The target is acylphosphatase from Candidatus Methanollivieraceae.

Target sequence: MRLKAMISGRVHDIGYRVFLTNIALEFGTDRFNVFNTFMEGKESVVCLIDAEEEILNALKERINTQIPDGVIIEEIKYADYKNTVPPIERCMQVLKNRRFLACENVPQQNVSFCVHQIRDLIAFSRHEIKDFVAYANL

Starting nanobody (VHH), numbered sequentially along the chain: QVQLQESGGGLVQAGGSLRLSCKASGIISGLDIITWYRQAPGKERELVALIYSDGETDTVDSVKGRFTISRDNVQNTVYLEMNNLKPEDTAVYYCNAENFVDEEDYWGQGTQVTVSS

A model of the two together, with the target as the first chain:
């Protein structure tokens, strides 16, 4: 089953996409994408997930209940998604390549959390990325 | 409303190159993802490459290094540059655009790519 989650609020470049990707990895989701957009002028994050219904329900519960420090959620919408969801490795690579931008707008008190979320993403995917040594030098 | 028009398909020899275009007309602000799909006869439609509103791109492994997706915001056109074409790339290529605000997705009519050995 395929789901889209549209999350609006203060959600851009504060580690939220990395946080959401780590949740998807924790549930073993292999078809997942996440990206920034704007909806009606508001910062928004879109998640696309293709998984079994039990996994989709667990992901929705985590998204609804686990809000990282510094994130403000004003609205969450869920709907069925009709199109192909790419492999999670694609979005992992994008987020790793843009890790500086993912935390660019983090208030000083939240810098440690944002850095930890990026490190968790890197550590979780070690066995799936042959060139992990390049990230160890950061 | 958005209308998509593909062009640039045709017949090419294996090892050759083509550039497909997907021109968007109408209200084009708010297109969050633009995706190239392809469908060979008797097969399911498959994702080939996509580009996000922030300029990030992705391509499937079978075409990685050979196909490149790009966007020209002045021309409101998304391109698929296809190099080192193989007979297995023979398909009808479609562009798709998604706007998550109005929950509509838009499809072009498709353009045929035929790669002869």
């Amino acid at each position: 089953m395929r789901l889209k989650a549209m999350i609006s609020g203060r959600v851009h470049d504060i580690g939220y996409r990395v946080f959401l990707t780590n949740i998807a990895l924790e549930f073993g989701t292999d078809r997942f994408n996440v990206f920034n957009t704007f909806m009606e002028g508001k910062e928004s994050v879109v998640c696309l997930i293709d998984a079994e219904e039990e996994i989709l329900n667990a992901l929705k519960e985590r998204i609804n209940t686990q809000i990282p420090d510094g994130v403000i959620i004003e609205e969450i919408k869920y709907a069925d998604y009709k199109n192909t969801v790419p492999p999670i490795e694609r979005c992992m690579q994008v987020l790793k390549n843009r890790r500086f931008l993912a935390c660019e707008n983090v208030p000083q008190q939240n810098v440690s959390f944002c850095v930890h979320q990026i490190r968790d993403l890197i550590a979780f995917s070690r066995h799936e990325i042959k060139d992990f040594v390049a990230y160890a030098n950061l | 409303q958005v209308q998509l028009q593909e062009s640039g398909g045709g017949l090419v020899q294996a090892g050759g190159s083509l550039r497909l275009s997907c021109k968007a007309s109408g209200i084009i602000s708010g297109l969050d993802i633009i995706t190239w799909y392809r469908q060979a006869p008797g097969k399911e439609r498959e994702l080939v490459a996509l580009i996000y509103s922030d300029g990030e791109t992705d391509t499937v492994d079978s075409v990685k290094g050979r196909f490149t997706i790009s966007r020209d915001n002045v021309q409101n056109t998304v391109y698929l540059e296809m190099n080192n074409l193989k007979p297995e790339d023979t398909a009808v290529y479609y562009c798709n655009a998604e706007n998550f605000v109005d929950e509509e997705d838009y499809w072009g009519q498709g353009t045929q790519v035929t790669v002869s050995s």

All structures and binding effects described here are computed predictions rather than measurements.

Asp105Asn, in the binder's CDR3, ranks lower than the starting sequence. The change replaces a carboxylate with a neutral amide of similar size. Neither sequence can be placed reliably on the target, so no contact accounts for the difference.

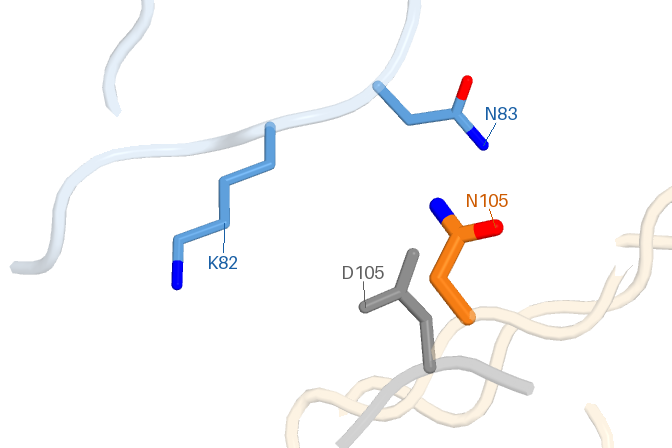
Asp105Asn near target Lys82 and Asn83, with the old side chain in gray, the new one in orange and target residues in blue. Dashes in these pictures mark polar contacts in a single prediction; some don't hold up in repeat predictions, and the text doesn't count them.

Asp105Pro also underperforms in silico. Proline removes the same charge and restricts the loop's backbone, and the binding mode remains uncertain. Both replacements may suffer from losing the acid, but no dependable structure supports that reading. Asp105 stays.

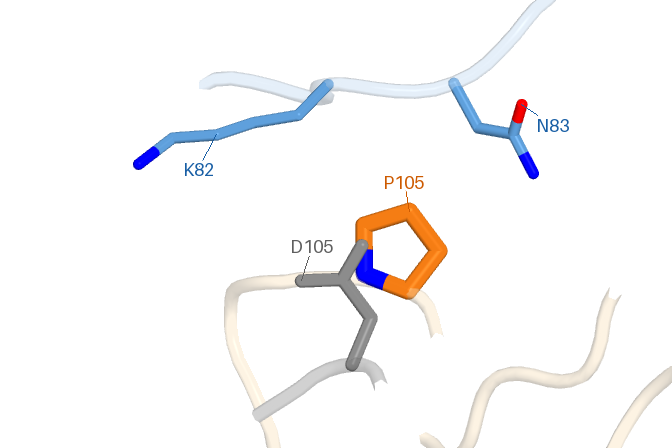
Asp105Pro with target Lys82 and Asn83.

Asp32His, in CDR1, is expected to help. The nanobody now adopts a well-defined position, with His32 resting against target Thr37 and hydrogen bonding to the backbone of Phe38. An imidazole offers both a flat surface and a hydrogen-bond donor, which plausibly suits this exposed stretch of strand better than a carboxylate does. This variant becomes the parent sequence, against which further changes are judged.

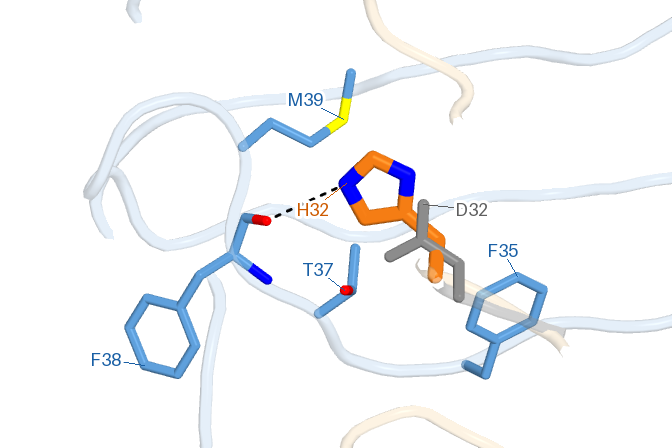
Asp32His with target Phe35, Thr37, Phe38 and Met39.

With Ser29Asp/Ile33Phe/Glu103Asp, the modelled interaction gets much weaker. In the parent sequence, binder Ser29 has no lasting contact, Ile33 lies against target Phe35, and Glu103 only grazes target Lys4 and Ala79. The variant has no reliable binding mode. A phenyl ring may be too bulky at position 33, but the effects of the three changes cannot be separated, and none is kept.

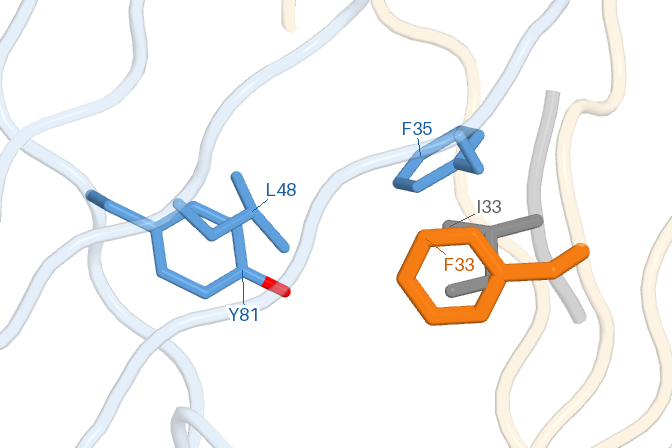
Ile33Phe with target Phe35, Leu48 and Tyr81.

Ile33Leu is predicted to stabilize the complex greatly. Both isomers contact target Phe35, and the visible gain lies elsewhere, as binder Phe100 now reaches target Met39. Leucine branches one carbon farther from the backbone, which may let CDR1 and CDR3 settle together more closely on the target's hydrophobic strands. Leu33 joins His32 in the parent sequence.

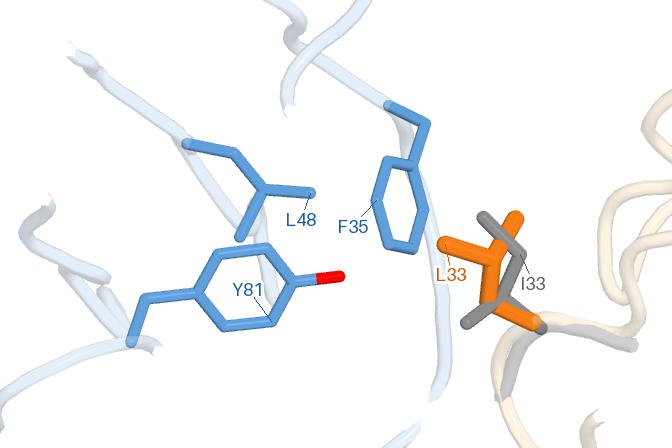
Ile33Leu with target Phe35, Leu48 and Tyr81.

Phe100Val, in CDR3, ranks far lower. The phenylalanine sits among target Lys4, Met6, Phe35, Met39, Val46, Leu48 and Tyr81, whereas valine retains only Val46 and makes a backbone hydrogen bond to Lys4. In CDR1, His32 loses its bond to Phe38 and its contact with Met39, while Leu33 parts from Phe35. A new salt bridge from binder Glu56 to target Arg17 does not compensate. Valine appears too small for this largely nonpolar pocket, and the change is dropped.

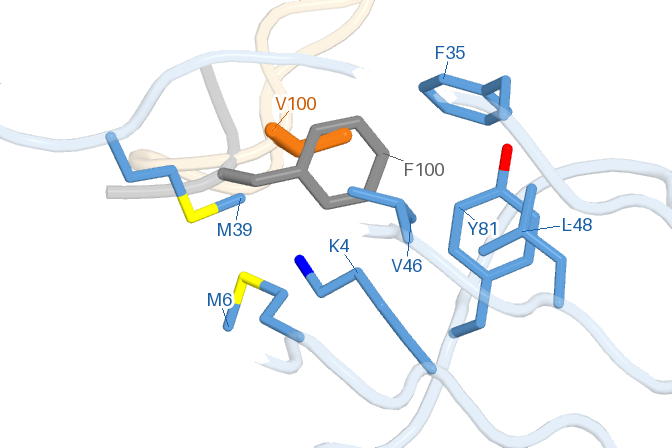
Phe100Val with target Lys4, Met6, Phe35, Met39, Val46, Leu48 and Tyr81.

Leu31Ile/His32Asp/Leu33Ile is expected to hurt severely. Binder Leu31 has no persistent partner, but His32 engages target Thr37, Phe38 and Met39, and Leu33 meets Phe35. After the changes, the model cannot settle on a placement. The variant undoes both earlier gains, which is the likeliest explanation, although a contribution from Ile31 cannot be excluded. The parent sequence stands.

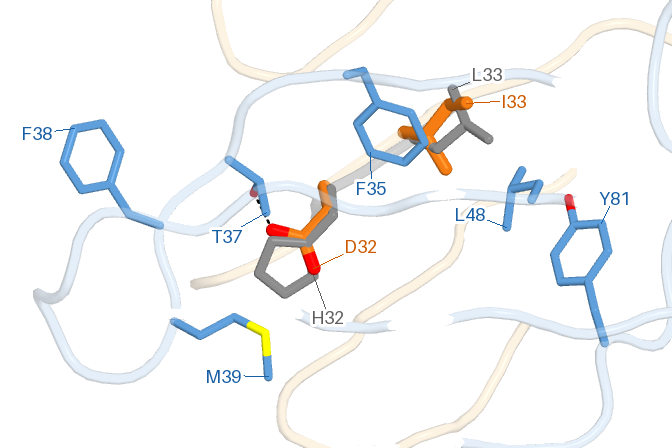
His32Asp and Leu33Ile with target Phe35, Thr37, Phe38, Met39, Leu48 and Tyr81.

Thr59Lys, in CDR2, underperforms in silico and is set aside. Position 59 hydrogen bonds to target Arg90 through its backbone, and that bond survives. Its neighbours are disturbed, however: binder Asp58 loses a salt bridge with Arg90, and Glu56 loses contact with target Val94. The added positive charge may compete for the binder's own acids or be unwelcome near the arginine.

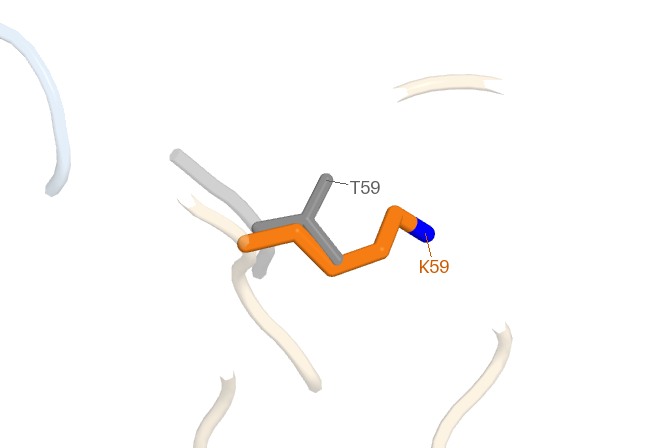
Close-up of Thr59Lys, with no target residue near enough to be drawn.

Leu50Pro/Asp102Arg/Glu103Asp outperforms the parent sequence in silico. Binder Leu50 only brushes target Asn33, and neither Pro50 nor either residue at position 102 holds a consistent contact. Glu103 simply leans on target Lys4, whereas the shorter Asp103 forms a salt bridge with it. Binder Ser53 also gains contact with target Thr37, while Asp105 lies less closely against Lys82. The new ion pair is a plausible source of the gain, but no variant isolates it. All three changes enter the parent sequence.

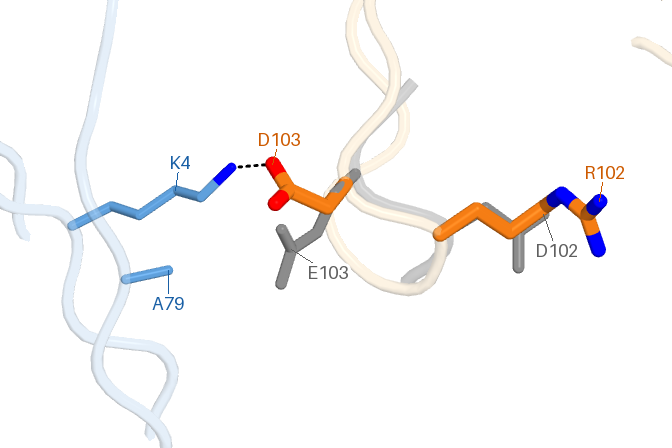
Glu103Asp and Asp102Arg with target Lys4 and Ala79.

Asp58Thr, in CDR2, is predicted to destabilize the complex. The aspartate lies against target Arg90 and Val94 and pairs with the arginine's charge, while threonine scarcely reaches either. Binder Asp54 also loses its salt bridge with target Arg98, and Ser53 its close fit against Thr37. Binder Lys64 moves away from Arg90, but easing that like-charge encounter is evidently not enough. The acid seems to secure CDR2 against this basic helical surface, and it is retained.

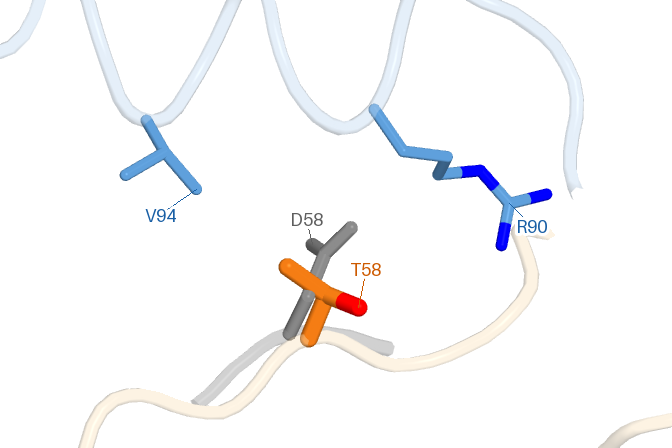
Asp58Thr with target Arg90 and Val94.

When Phe100Val is made in the updated parent sequence, the modelled interaction again gets much weaker. Of the pocket surrounding the phenyl ring, valine now touches target Met6 and makes a backbone hydrogen bond to Lys4. Binder His32 leaves target Met39, Leu47 leaves Thr84, and Ser53 trades its fit against Thr37 for a hydrogen bond to the Asn36 backbone. A similar result in two backgrounds suggests that stray polar bonds cannot replace a filled pocket, so Phe100 remains.

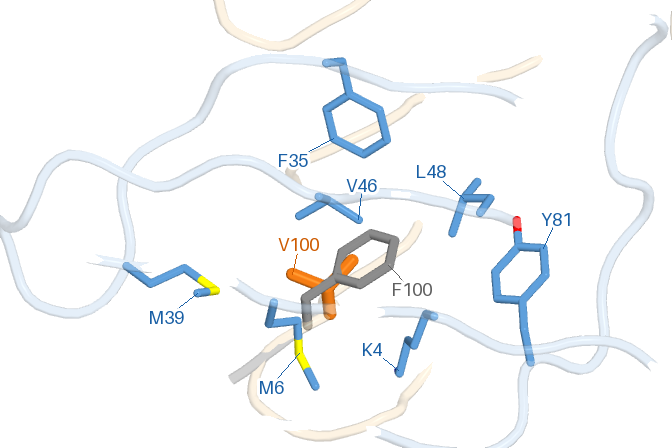
Phe100Val among target Lys4, Met6, Phe35, Met39, Val46, Leu48 and Tyr81.

The reversion Leu33Ile ranks far lower and is discarded. Isoleucine still contacts target Phe35, but in CDR2 Ser53 draws back from target Thr37 and Asp54 loses its salt bridge with Arg98. The local contact alone does not explain so large an effect. Since the two residues match in size and are similarly hydrophobic, the likely cause is shape, with branching next to the backbone shifting how the neighbouring loops meet the target.

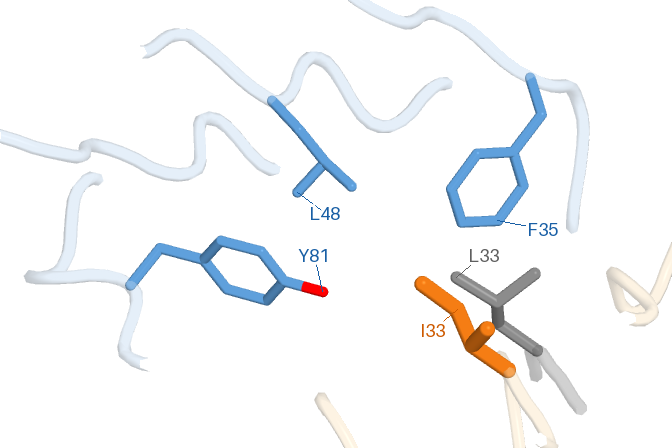
Leu33Ile beside target Phe35, Leu48 and Tyr81.

Tyr52Thr, in CDR2, is expected to hurt. Tyrosine hydrogen bonds to target Asn33 while lying against Phe35, and threonine keeps only the latter contact. Binder Ser53 again loosens from Thr37 and Asp54 from Arg98, although Asp105 moves closer to target Lys82. Threonine has a hydroxyl too, but probably lacks the reach to serve both partners. Tyr52 is kept.

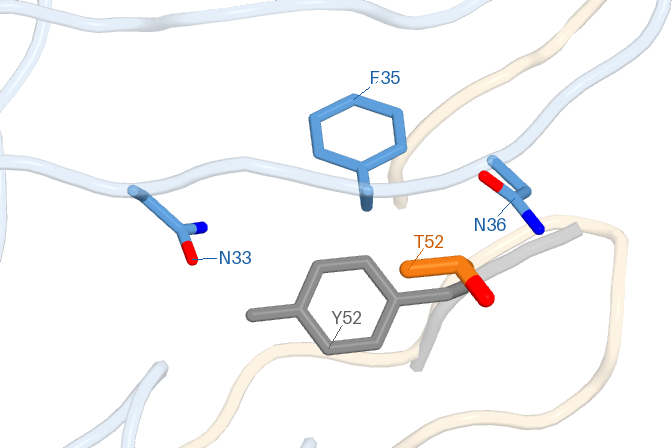
Tyr52Thr with target Asn33, Phe35 and Asn36.

Phe100Glu is predicted to destabilize the complex severely and is rejected. The ring's contacts with target Met6, Phe35, Val46 and the rest of the pocket give way to an uncertain binding mode. Although target Lys4 borders the site, a carboxylate would be costly to bury among mostly nonpolar groups. Together with the valine variants, this suggests that the position needs both bulk and hydrophobicity.

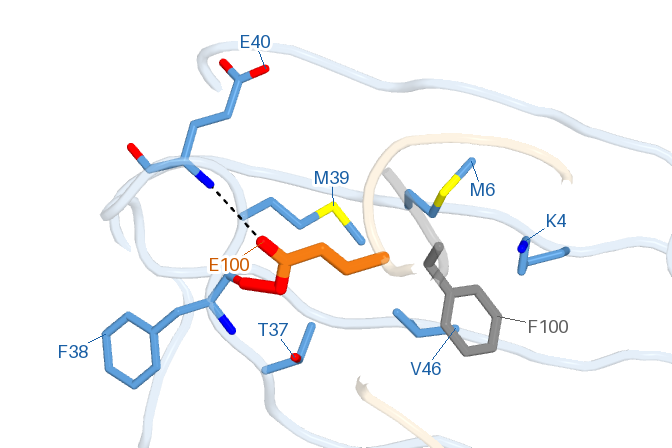
Phe100Glu with target Lys4, Met6, Thr37, Phe38, Met39, Glu40 and Val46.

Glu56Gly, in CDR2, ranks about level with the parent sequence. The glutamate runs alongside target Arg98 and forms a salt bridge with it, whereas glycine hardly contacts it. That ion pair appears dispensable, perhaps because it is exposed to solvent and binder Asp54 also pairs with Arg98. With no gain, the change is not adopted.

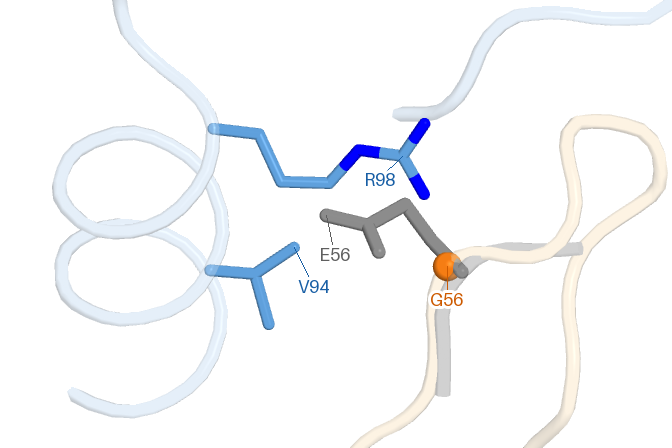
Glu56Gly with target Val94 and Arg98.

Leu33Trp underperforms by a wide margin in silico and is not kept. Leucine fits against target Phe35, but with the indole in its place the nanobody can no longer be positioned dependably. The space probably cannot accept a large ring. This agrees with the variant containing Phe33 and, given the isoleucine results, points to a site sensitive to both size and branching.

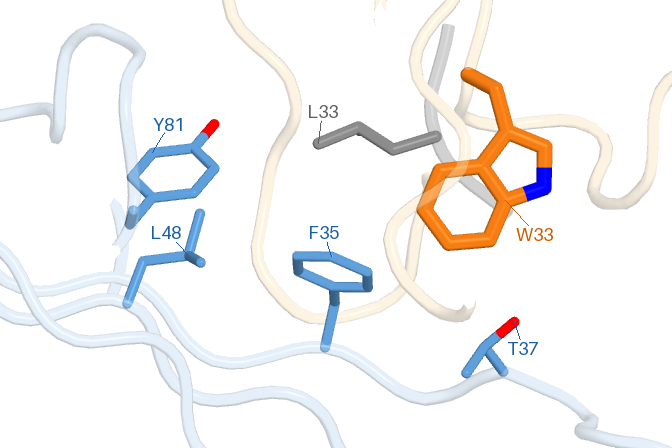
Leu33Trp with target Phe35, Thr37, Leu48 and Tyr81.

The best design overall carries Asp32His/Ile33Leu/Leu50Pro/Asp102Arg/Glu103Asp. It ranks far higher than the starting nanobody, and its interface is predicted with confidence.

Final sequence: QVQLQESGGGLVQAGGSLRLSCKASGIISGLHLITWYRQAPGKERELVAPIYSDGETDTVDSVKGRFTISRDNVQNTVYLEMNNLKPEDTAVYYCNAENFVRDEDYWGQGTQVTVSS

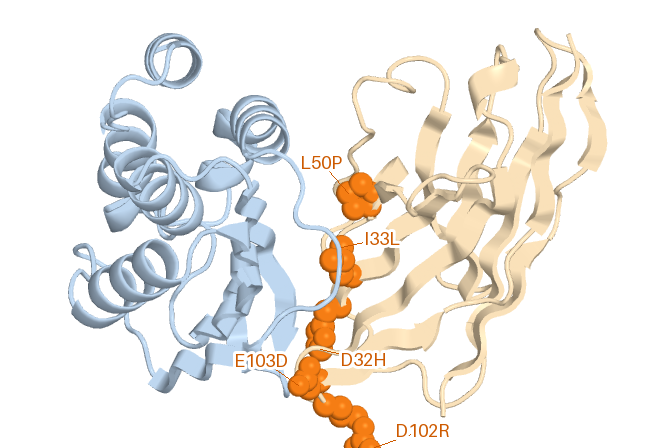
The final complex, with the target in pale blue, the binder in pale orange and side chains that differ from the start as orange spheres.

For this target, the predictions favor a closely fitted hydrophobic centre surrounded by polar contacts. Binder position 100 needs a large nonpolar side chain, here phenylalanine, in the pocket lined by target Met6, Phe35, Met39, Val46, Leu48 and Tyr81. Position 33 does best with leucine against target Phe35. Histidine at 32 combines contact with target Thr37 and Met39 with a hydrogen bond to the Phe38 backbone, and tyrosine at 52 spans target Phe35 and Asn33.

Around that centre, the modelled interface pairs binder acids with target bases. Asp58 against Arg90 has the most direct support, while the bridge from Glu56 to Arg98 can be spared. Asp54 pairs with Arg98, Asp61 with Arg90, Asp103 with Lys4 and Asp105 with Lys82, though the individual worth of these pairs is not established. Pro50 and Arg102 likewise have no demonstrated benefit of their own.

The predictions disfavor a small or charged residue at binder position 100, isoleucine or a large ring at 33, a return to aspartate at 32, a short side chain at 52, loss of the acid at 58, and lysine at 59 near the target's arginine-bearing helical surface.